Side-chain changes in a minibinder against a B12-binding domain

The site on this target, a B12-binding domain-containing protein, poses a mixed chemical problem. Hydrophobic side chains and glycine-bearing loops lie beside acidic and basic residues, so a binder must cover nonpolar surface while accommodating both charges.

Target sequence: MSQSKERAAIKVLIAKPGLDGHDVGAKLVGRALAEAGMTVCYSGLKRSPEQIAERAAAEGVDVVGLSIMSGAHLPLAQGALSALQARGLSHLPLVVGGVIPEKDREPLLALGVAAVFPVGTPFEEIVKAIEGLVGDAKGGRTAR

Starting 68-residue minibinder: SSDLLWLVMFFRYMRRRAGAGAGEPTPDDSGPPDQVTEAEMLAFFRAVGDDEAVDTVRDFFAEEARRQ

Predicted structure:
């Protein structure tokens, strides 16, 4: 049974919580993931952490990604992690991208964010990171 | 702006994934948008039939021009 083509259909929820009007990055990341063979779901703008978690459950996604350019990335990431946990979805990796100062990377990881992708991160790196996060979660016995 | 950087990086990513025109990879820090023109991005996205990307490129550069 070949897993390579069917496993490329990783499903990612991309959300842009908060009030900034800069959604170009989120759309372009979504397009890069789709070009790599993933299925991308958009939750829309101005969604609460609870709404994001509900959409993640409803769509059966493999990864939740937040695109945040407002500076509110720490409280928004914490809210999303808590909302996922409240629904028994702590196993879903949460990734955070956008305008993320280097000093905030470690605090985000300490909250439980699985990866941080500031503006400037090569899209190939984002794709590979998401593939790695999902490959382990889908129970591949040969994961290295 | 951050959006322009994302757009240029996306264009570079999509061109590389298309594969055929990839030159020798170089470790360069040129990354600024001035290496890639609006016309180049439009031609590429039109050729691959990505109308949403064409609109995004056009809108972004039109807005940038109004800031002059």
């Amino acid at each position: 049974m070949s897993q390579s083509k069917e496993r490329a259909a990783i499903k990612v929820l991309i959300a842009k919580p908060g009030l900034d009007g800069h959604d170009v990055g989120a759309k372009l990341v979504g397009r890069a993931l789709a070009e790599a063979g993933m299925t991308v779901c958009y939750s829309g703008l101005k969604r609460s952490p609870e709404q994001i978690a509900e959409r993640a459950a409803a769509e059966g996604v493999d990864v939740v990604g937040l695109s945040i350019m407002s500076g509110a990335h720490l409280p928004l990431a914490q809210g999303a992690l808590s909302a996922l946990q409240a629904r028994g979805l702590s196993h879903l990796p949460l990734v955070v991208g956008g305008v993320i100062p280097e000093k905030d990377r470690e605090p985000l990881l300490a909250l439980g964010v699985a990866a941080v992708f500031p503006v400037g991160t090569p899209f190939e790196e984002i794709v590979k990171a998401i593939e790695g996060l999902v490959g382990d979660a889908k129970g591949g016995r040969t994961a290295r | 702006s951050s959006d322009l950087l994302w757009l240029v990086m996306f264009f570079r990513y999509m061109r590389r994934r298309a594969g055929a025109g990839a030159g020798e990879p170089t470790p360069d820090d040129s990354g600024p948008p001035d290496q890639v023109t609006e016309a180049e991005m439009l031609a590429f996205f039109r050729a691959v039939g990505d109308d949403e990307a064409v609109d995004t490129v056009r809108d972004f550069f039109a807005e940038e021009a109004r800031r002059q």

All structures and changes in binding described here are computed, and none has been confirmed by measurement. Each trial alters the current lead, the best binder so far, and is judged against it.

1. In the binder's first helix, D3 rests against target H22 and V24; in its third, E52 forms a salt bridge with target R31. Is D3F+E52D affinity-enhancing, affinity-reducing or affinity-neutral? Prediction: affinity-reducing. The variant cannot be placed reliably on the target, so contacts offer no explanation. The starting design remains the current lead.

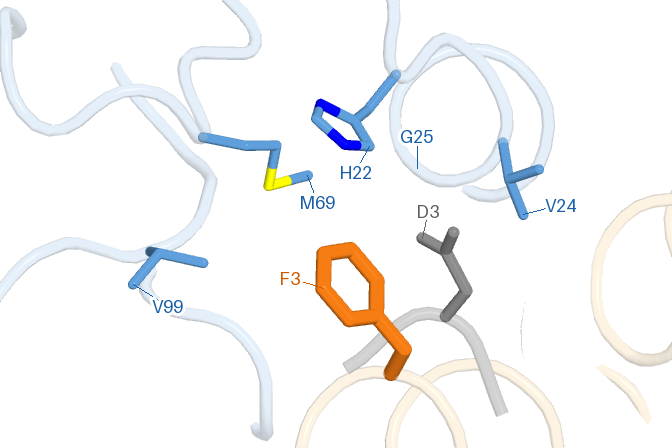
D3F near target H22 and V24, with the old side chain gray, the new one orange and target residues blue. These views use one predicted model apiece and draw its polar contacts as dashes; a bond that most other predictions lack is treated as absent in the text.

2. Binder W6, in the first helix, lies against target G25, V29, V119 and F123. Is W6Y likely to harm binding? Prediction: no, likely a large benefit. Tyrosine keeps those partners and adds target M69, while binder R17 gains a salt bridge to target E35. The smaller ring may let the helix seat better. W6Y is carried forward.

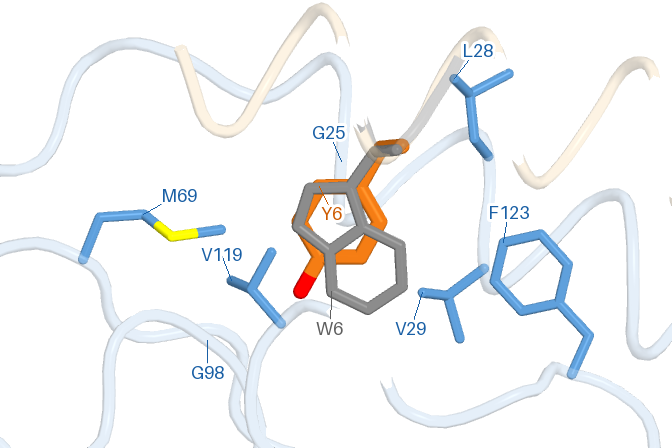
W6Y among target G25, V29, M69, V119 and F123.

3. Binder G19 and G21, late in the first helix, make no lasting target contact. Before G19A+G21R goes on an order sheet, does it hurt binding? Prediction: no, it helps. R21 forms a salt bridge with target E35, while A19 stays off the interface. The charge pair could be responsible, as could a helix steadied by replacing glycines. Both changes are kept.

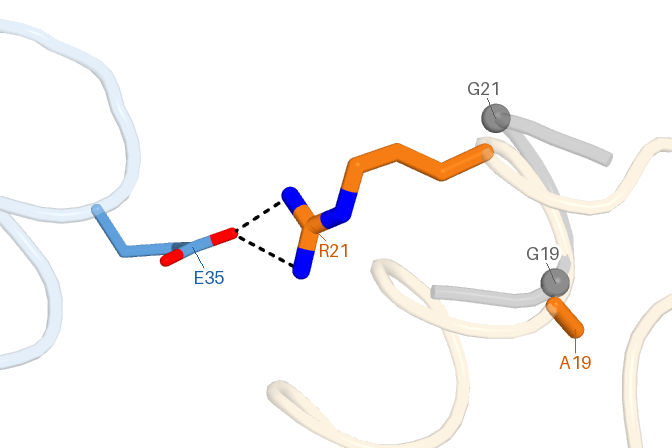
G19A+G21R shown with target E35.

4. Binder T26 sits in a loop without a steady target partner. Does T26P enhance affinity, reduce it or leave it alone? Prediction: affinity-neutral. Proline also stays clear of the target, and the loop presumably tolerates its rigidity. The current lead is unchanged.

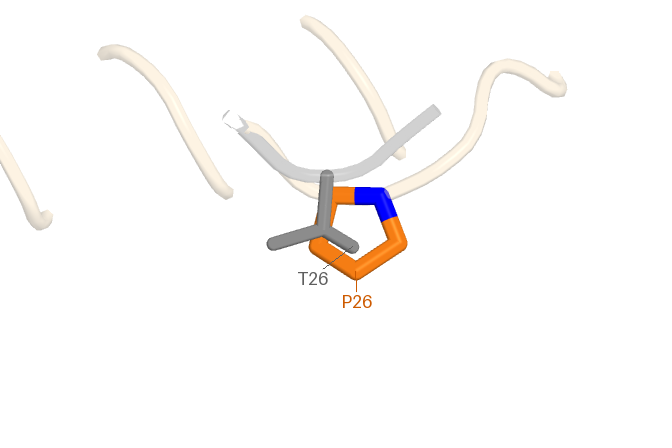
T26P, with no target residue near enough to draw.

5. Binder Y13, in the first helix, touches target A32, E35, F123 and E124 and hydrogen-bonds to the A32 backbone. Binder T26 and third-helix F60 have no steady target contacts. Is Y13F+T26P+F60V likely to be harmful? Prediction: no, likely beneficial. F13 gives up the hydrogen bond but reaches target V127, and V60 grazes target V24. A wholly nonpolar ring may suit this patch, though its contribution is not isolated. All three changes are kept.

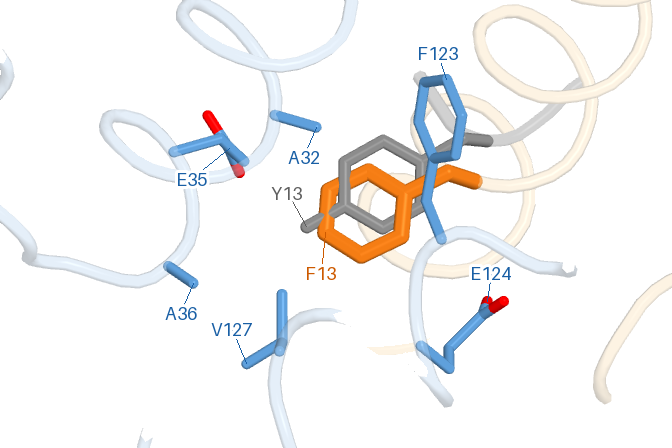
Y13F among target A32, E35, F123, E124 and V127.

6. Binder M14, in the first helix, leans on target E35, while binder R21 and E52 form salt bridges with target E35 and R31, respectively. Would M14R+R21K+E52D hurt binding? Prediction: yes, binding suffers greatly. R14 pairs with target E35, but binder R17 loses its bridge there, and K21 and D52 hold no steady contact. Their shorter reach may contribute, along with competition between the arginines. The changes are dropped.

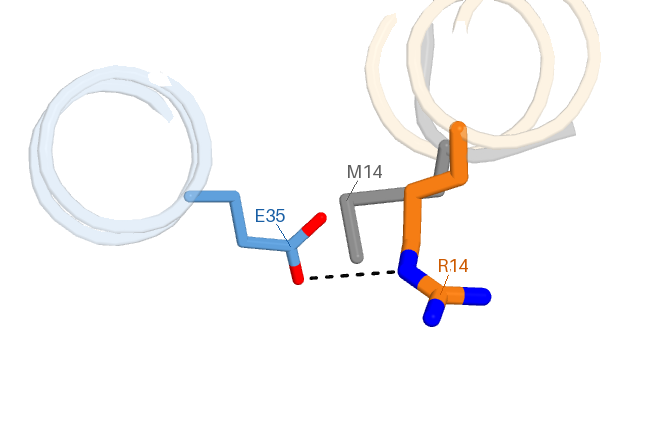
M14R beside target E35.

7. Binder F10, midway along the first helix, contacts target L28, R31 and F123. How should F10V be categorised: affinity-enhancing, affinity-reducing or affinity-neutral? Prediction: strongly affinity-reducing. Valine no longer reaches target R31, and binder Y6 and F13 lose target F123 and V127, respectively. A small, branched residue probably underfills the space and unsettles its neighbours. F10 stays.

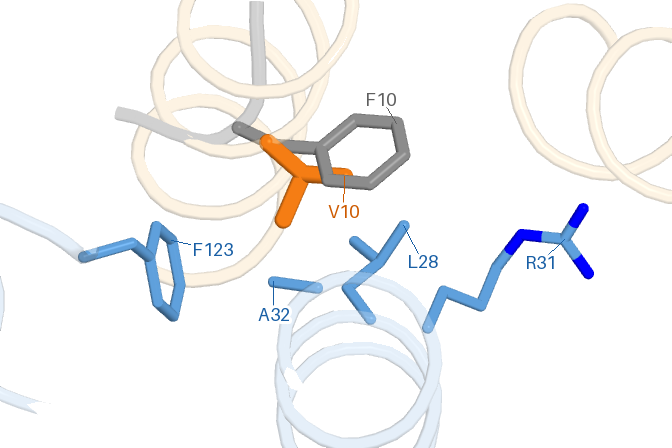
F10V facing target L28, R31, A32 and F123.

8. In the current lead, D3 touches target H22 and V24 and hydrogen-bonds to H22. Is D3H likely to harm binding? Prediction: no, likely neutral. Histidine retains only target V24, and binder E52 loses its salt bridge to target R31. These polar links may be worth little, perhaps because water can replace them. The change is not adopted.

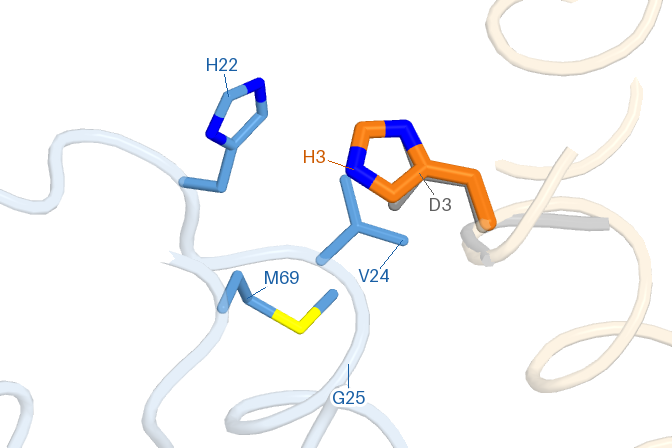
D3H near target H22 and V24.

9. Binder F10 sits against target L28, R31 and F123. Before F10W is ordered, does it hurt binding? Prediction: yes, binding suffers. Tryptophan keeps the same partners, but target R31 loses its salt bridge with binder D50 and gains a hydrogen bond with binder T56. The larger ring may nudge that arginine out of position. The current lead stands.

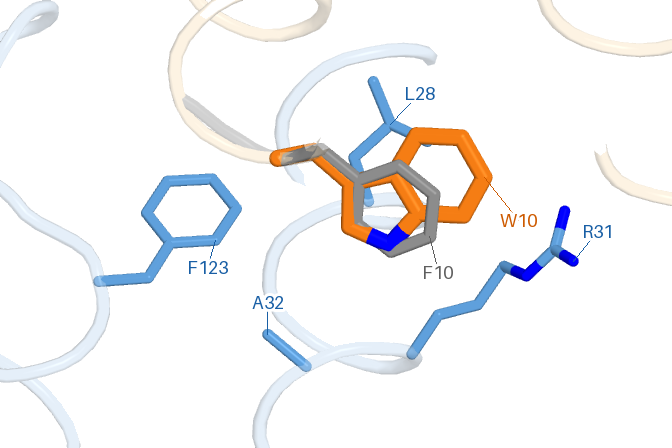
F10W facing target L28, R31, A32 and F123.

10. Binder L5, early in the first helix, covers target V119 and G120, while binder F13 meets target A32, E35, F123, E124 and V127. Does L5F+F13N raise, lower or preserve affinity? Prediction: it lowers affinity sharply. F5 keeps only target V119 and N13 only target F123, and binder R17 comes near the like-charged target R7. Replacing a broad ring with a small amide is a plausible cause, though L5F may share the blame. Neither is kept.

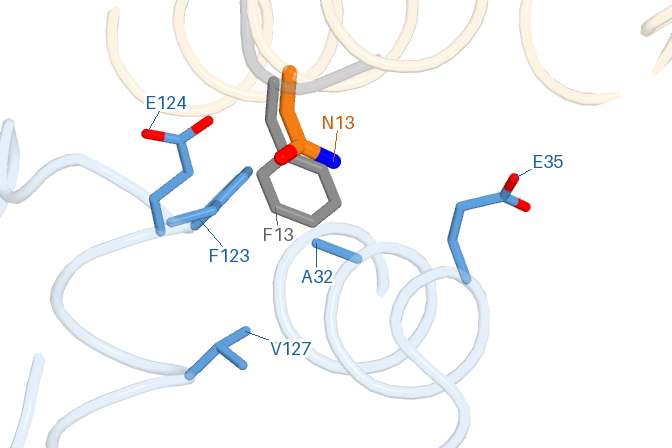
F13N among target A32, E35, F123, E124 and V127.

11. Along the binder's first helix, S2 touches target V119. Binder Y6 contacts target G25, V29, M69, V119 and F123 and, in the current lead, hydrogen-bonds to the target G98 backbone. Binder R17 holds target E35 by a salt bridge and a backbone hydrogen bond. Is S2T+Y6T+R17H likely to be harmful? Prediction: yes, likely harmful. T2 adds target V99, but T6 touches only target L28, and H17 merely rests against target E35. The lost ring and polar links probably outweigh the gain. The current lead is retained.

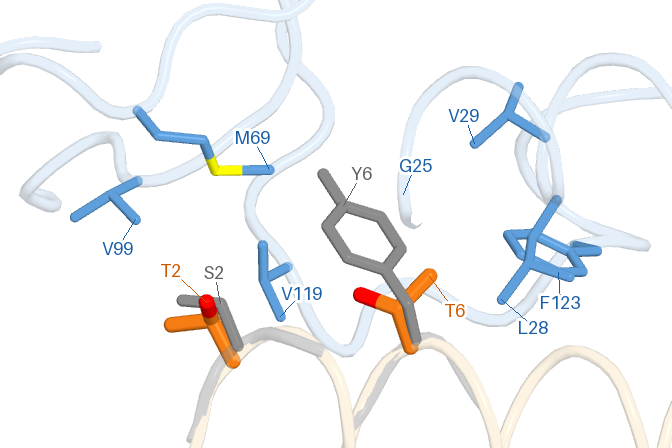
S2T+Y6T with target L28, V29, M69, V99, V119 and F123.

12. Binder F10 lies against target L28, R31 and F123, and binder R21 pairs with target E35. Would F10N+R21M hurt binding? Prediction: yes, severely. N10 hydrogen-bonds to the target L28 backbone but loses target R31, M21 only brushes target E35, and binder R17 approaches the positive target R7. The new hydrogen bond seems poor compensation for a ring and a charge pair. Both changes are discarded.

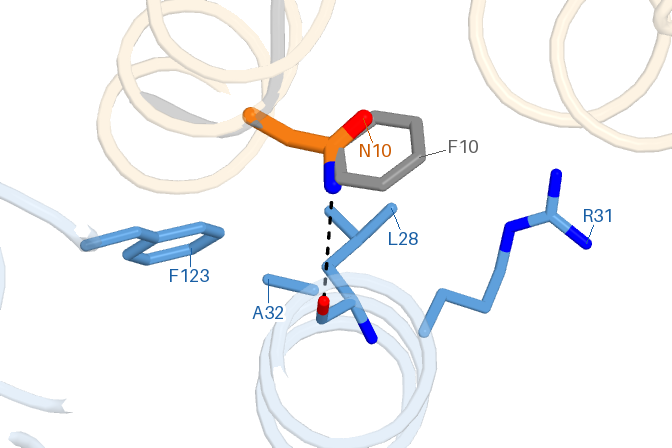
F10N facing target L28, R31, A32 and F123.

13. From a binder loop, D50 forms a salt bridge with target R31. Is D50W affinity-enhancing, affinity-reducing or affinity-neutral? Prediction: strongly affinity-reducing. Tryptophan lies against the arginine but cannot balance its charge, which suggests that an acid matters more here than added surface. D50 stays.

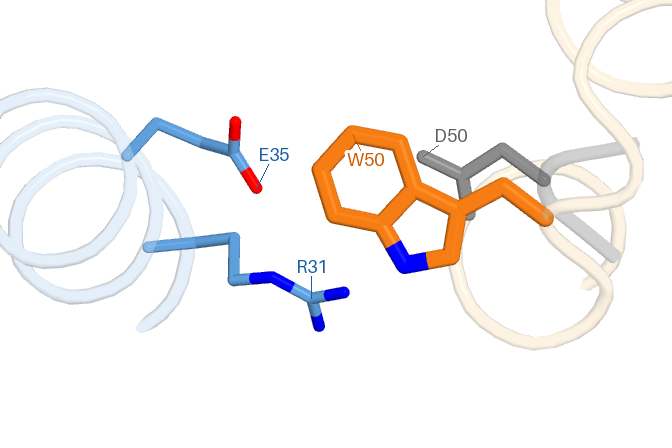
D50W beside target R31 and E35.

14. In the binder's first helix, D3 contacts target H22 and V24, L5 covers target V119 and G120, and L7 meets target L28. Is D3W+L5Y+L7W likely to harm binding? Prediction: yes, likely very harmful. W3 keeps target V24 and W7 keeps target L28, but Y5 has no steady partner. Binder S2 loses target V119, and binder Y6 loses target V29 and its bond to target G98. The combined bulk may lift this end of the helix. None is carried forward.

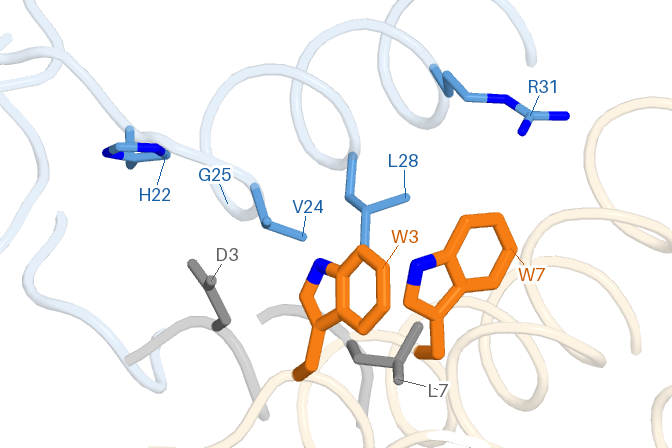
D3W+L7W near target H22, V24 and L28.

15. Binder L5 touches target V119 and G120, and binder F13 spans target A32, E35, F123, E124 and V127. Before L5M+F13V goes on an order sheet, does it hurt binding? Prediction: yes, by a wide margin. M5 retains only target V119 and V13 only target F123. Binder Y6 loses its bond to target G98, and binder F10 loses target F123. Valine is probably too short to replace the ring, although the two changes are not separated. The current lead holds.

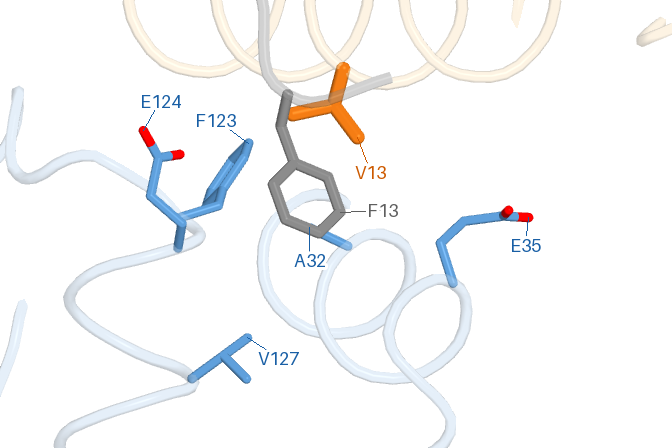
F13V among target A32, E35, F123, E124 and V127.

16. Binder M14 and R17 both contact target E35, R17 through a salt bridge and a hydrogen bond, while binder D50 pairs with target R31. Does M14R+R17N+D50W enhance, reduce or preserve affinity? Prediction: it greatly reduces affinity. R14 bridges to target E35, but N17 disengages and W50 settles against target K27 and L28. Since D50W alone is predicted to be very damaging, it could explain much of the loss. The changes are dropped.

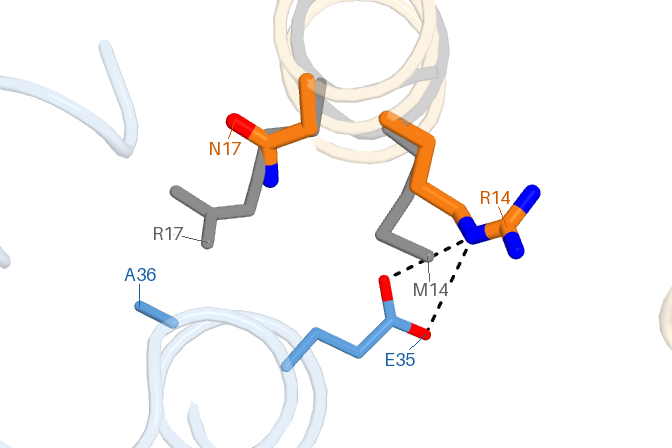
M14R+R17N beside target E35 and A36.

The best design overall is the lead from trial 5. It carries W6Y+Y13F+G19A+G21R+T26P+F60V and is predicted to bind far better than the start, with a confidently modelled interface.

Final sequence: SSDLLYLVMFFRFMRRRAAARAGEPPPDDSGPPDQVTEAEMLAFFRAVGDDEAVDTVRDVFAEEARRQ

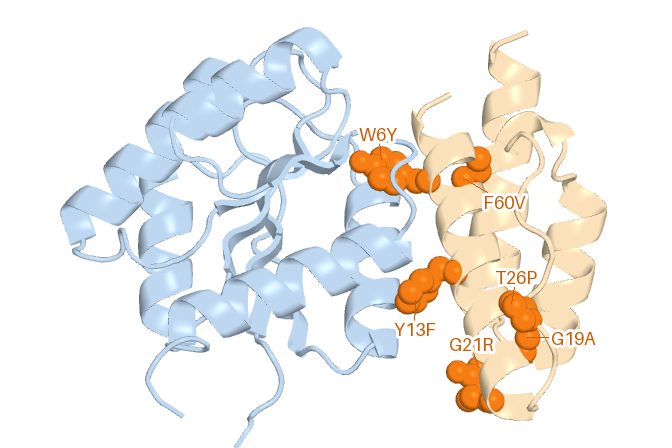
The final complex, with the target pale blue, the binder pale orange and side chains that differ from the start as orange spheres.

For this target, the predictions favor a helix with aromatic rings at binder positions 6, 10 and 13, all meeting target F123. Position 6 does much better with tyrosine than tryptophan. Position 10 prefers phenylalanine to both smaller valine and larger tryptophan. Phenylalanine also looks best at 13, although that position only changes alongside others. Binder L5, L7 and M9 supply the flanking nonpolar contacts.

Around this core, the predictions favor complementary charges: aspartate at binder position 50 for target R31 and, on the evidence of combined changes, arginines at 17 and 21 for target E35. Binder R16 and E52 add modelled salt bridges to target E124 and R31. Histidine at binder position 3 and proline at 26 appear tolerated. The predictions argue against small or polar replacements for the three rings, several bulky residues together near the start of the helix, and shortening or neutralising the charged side chains that reach target R31 and E35.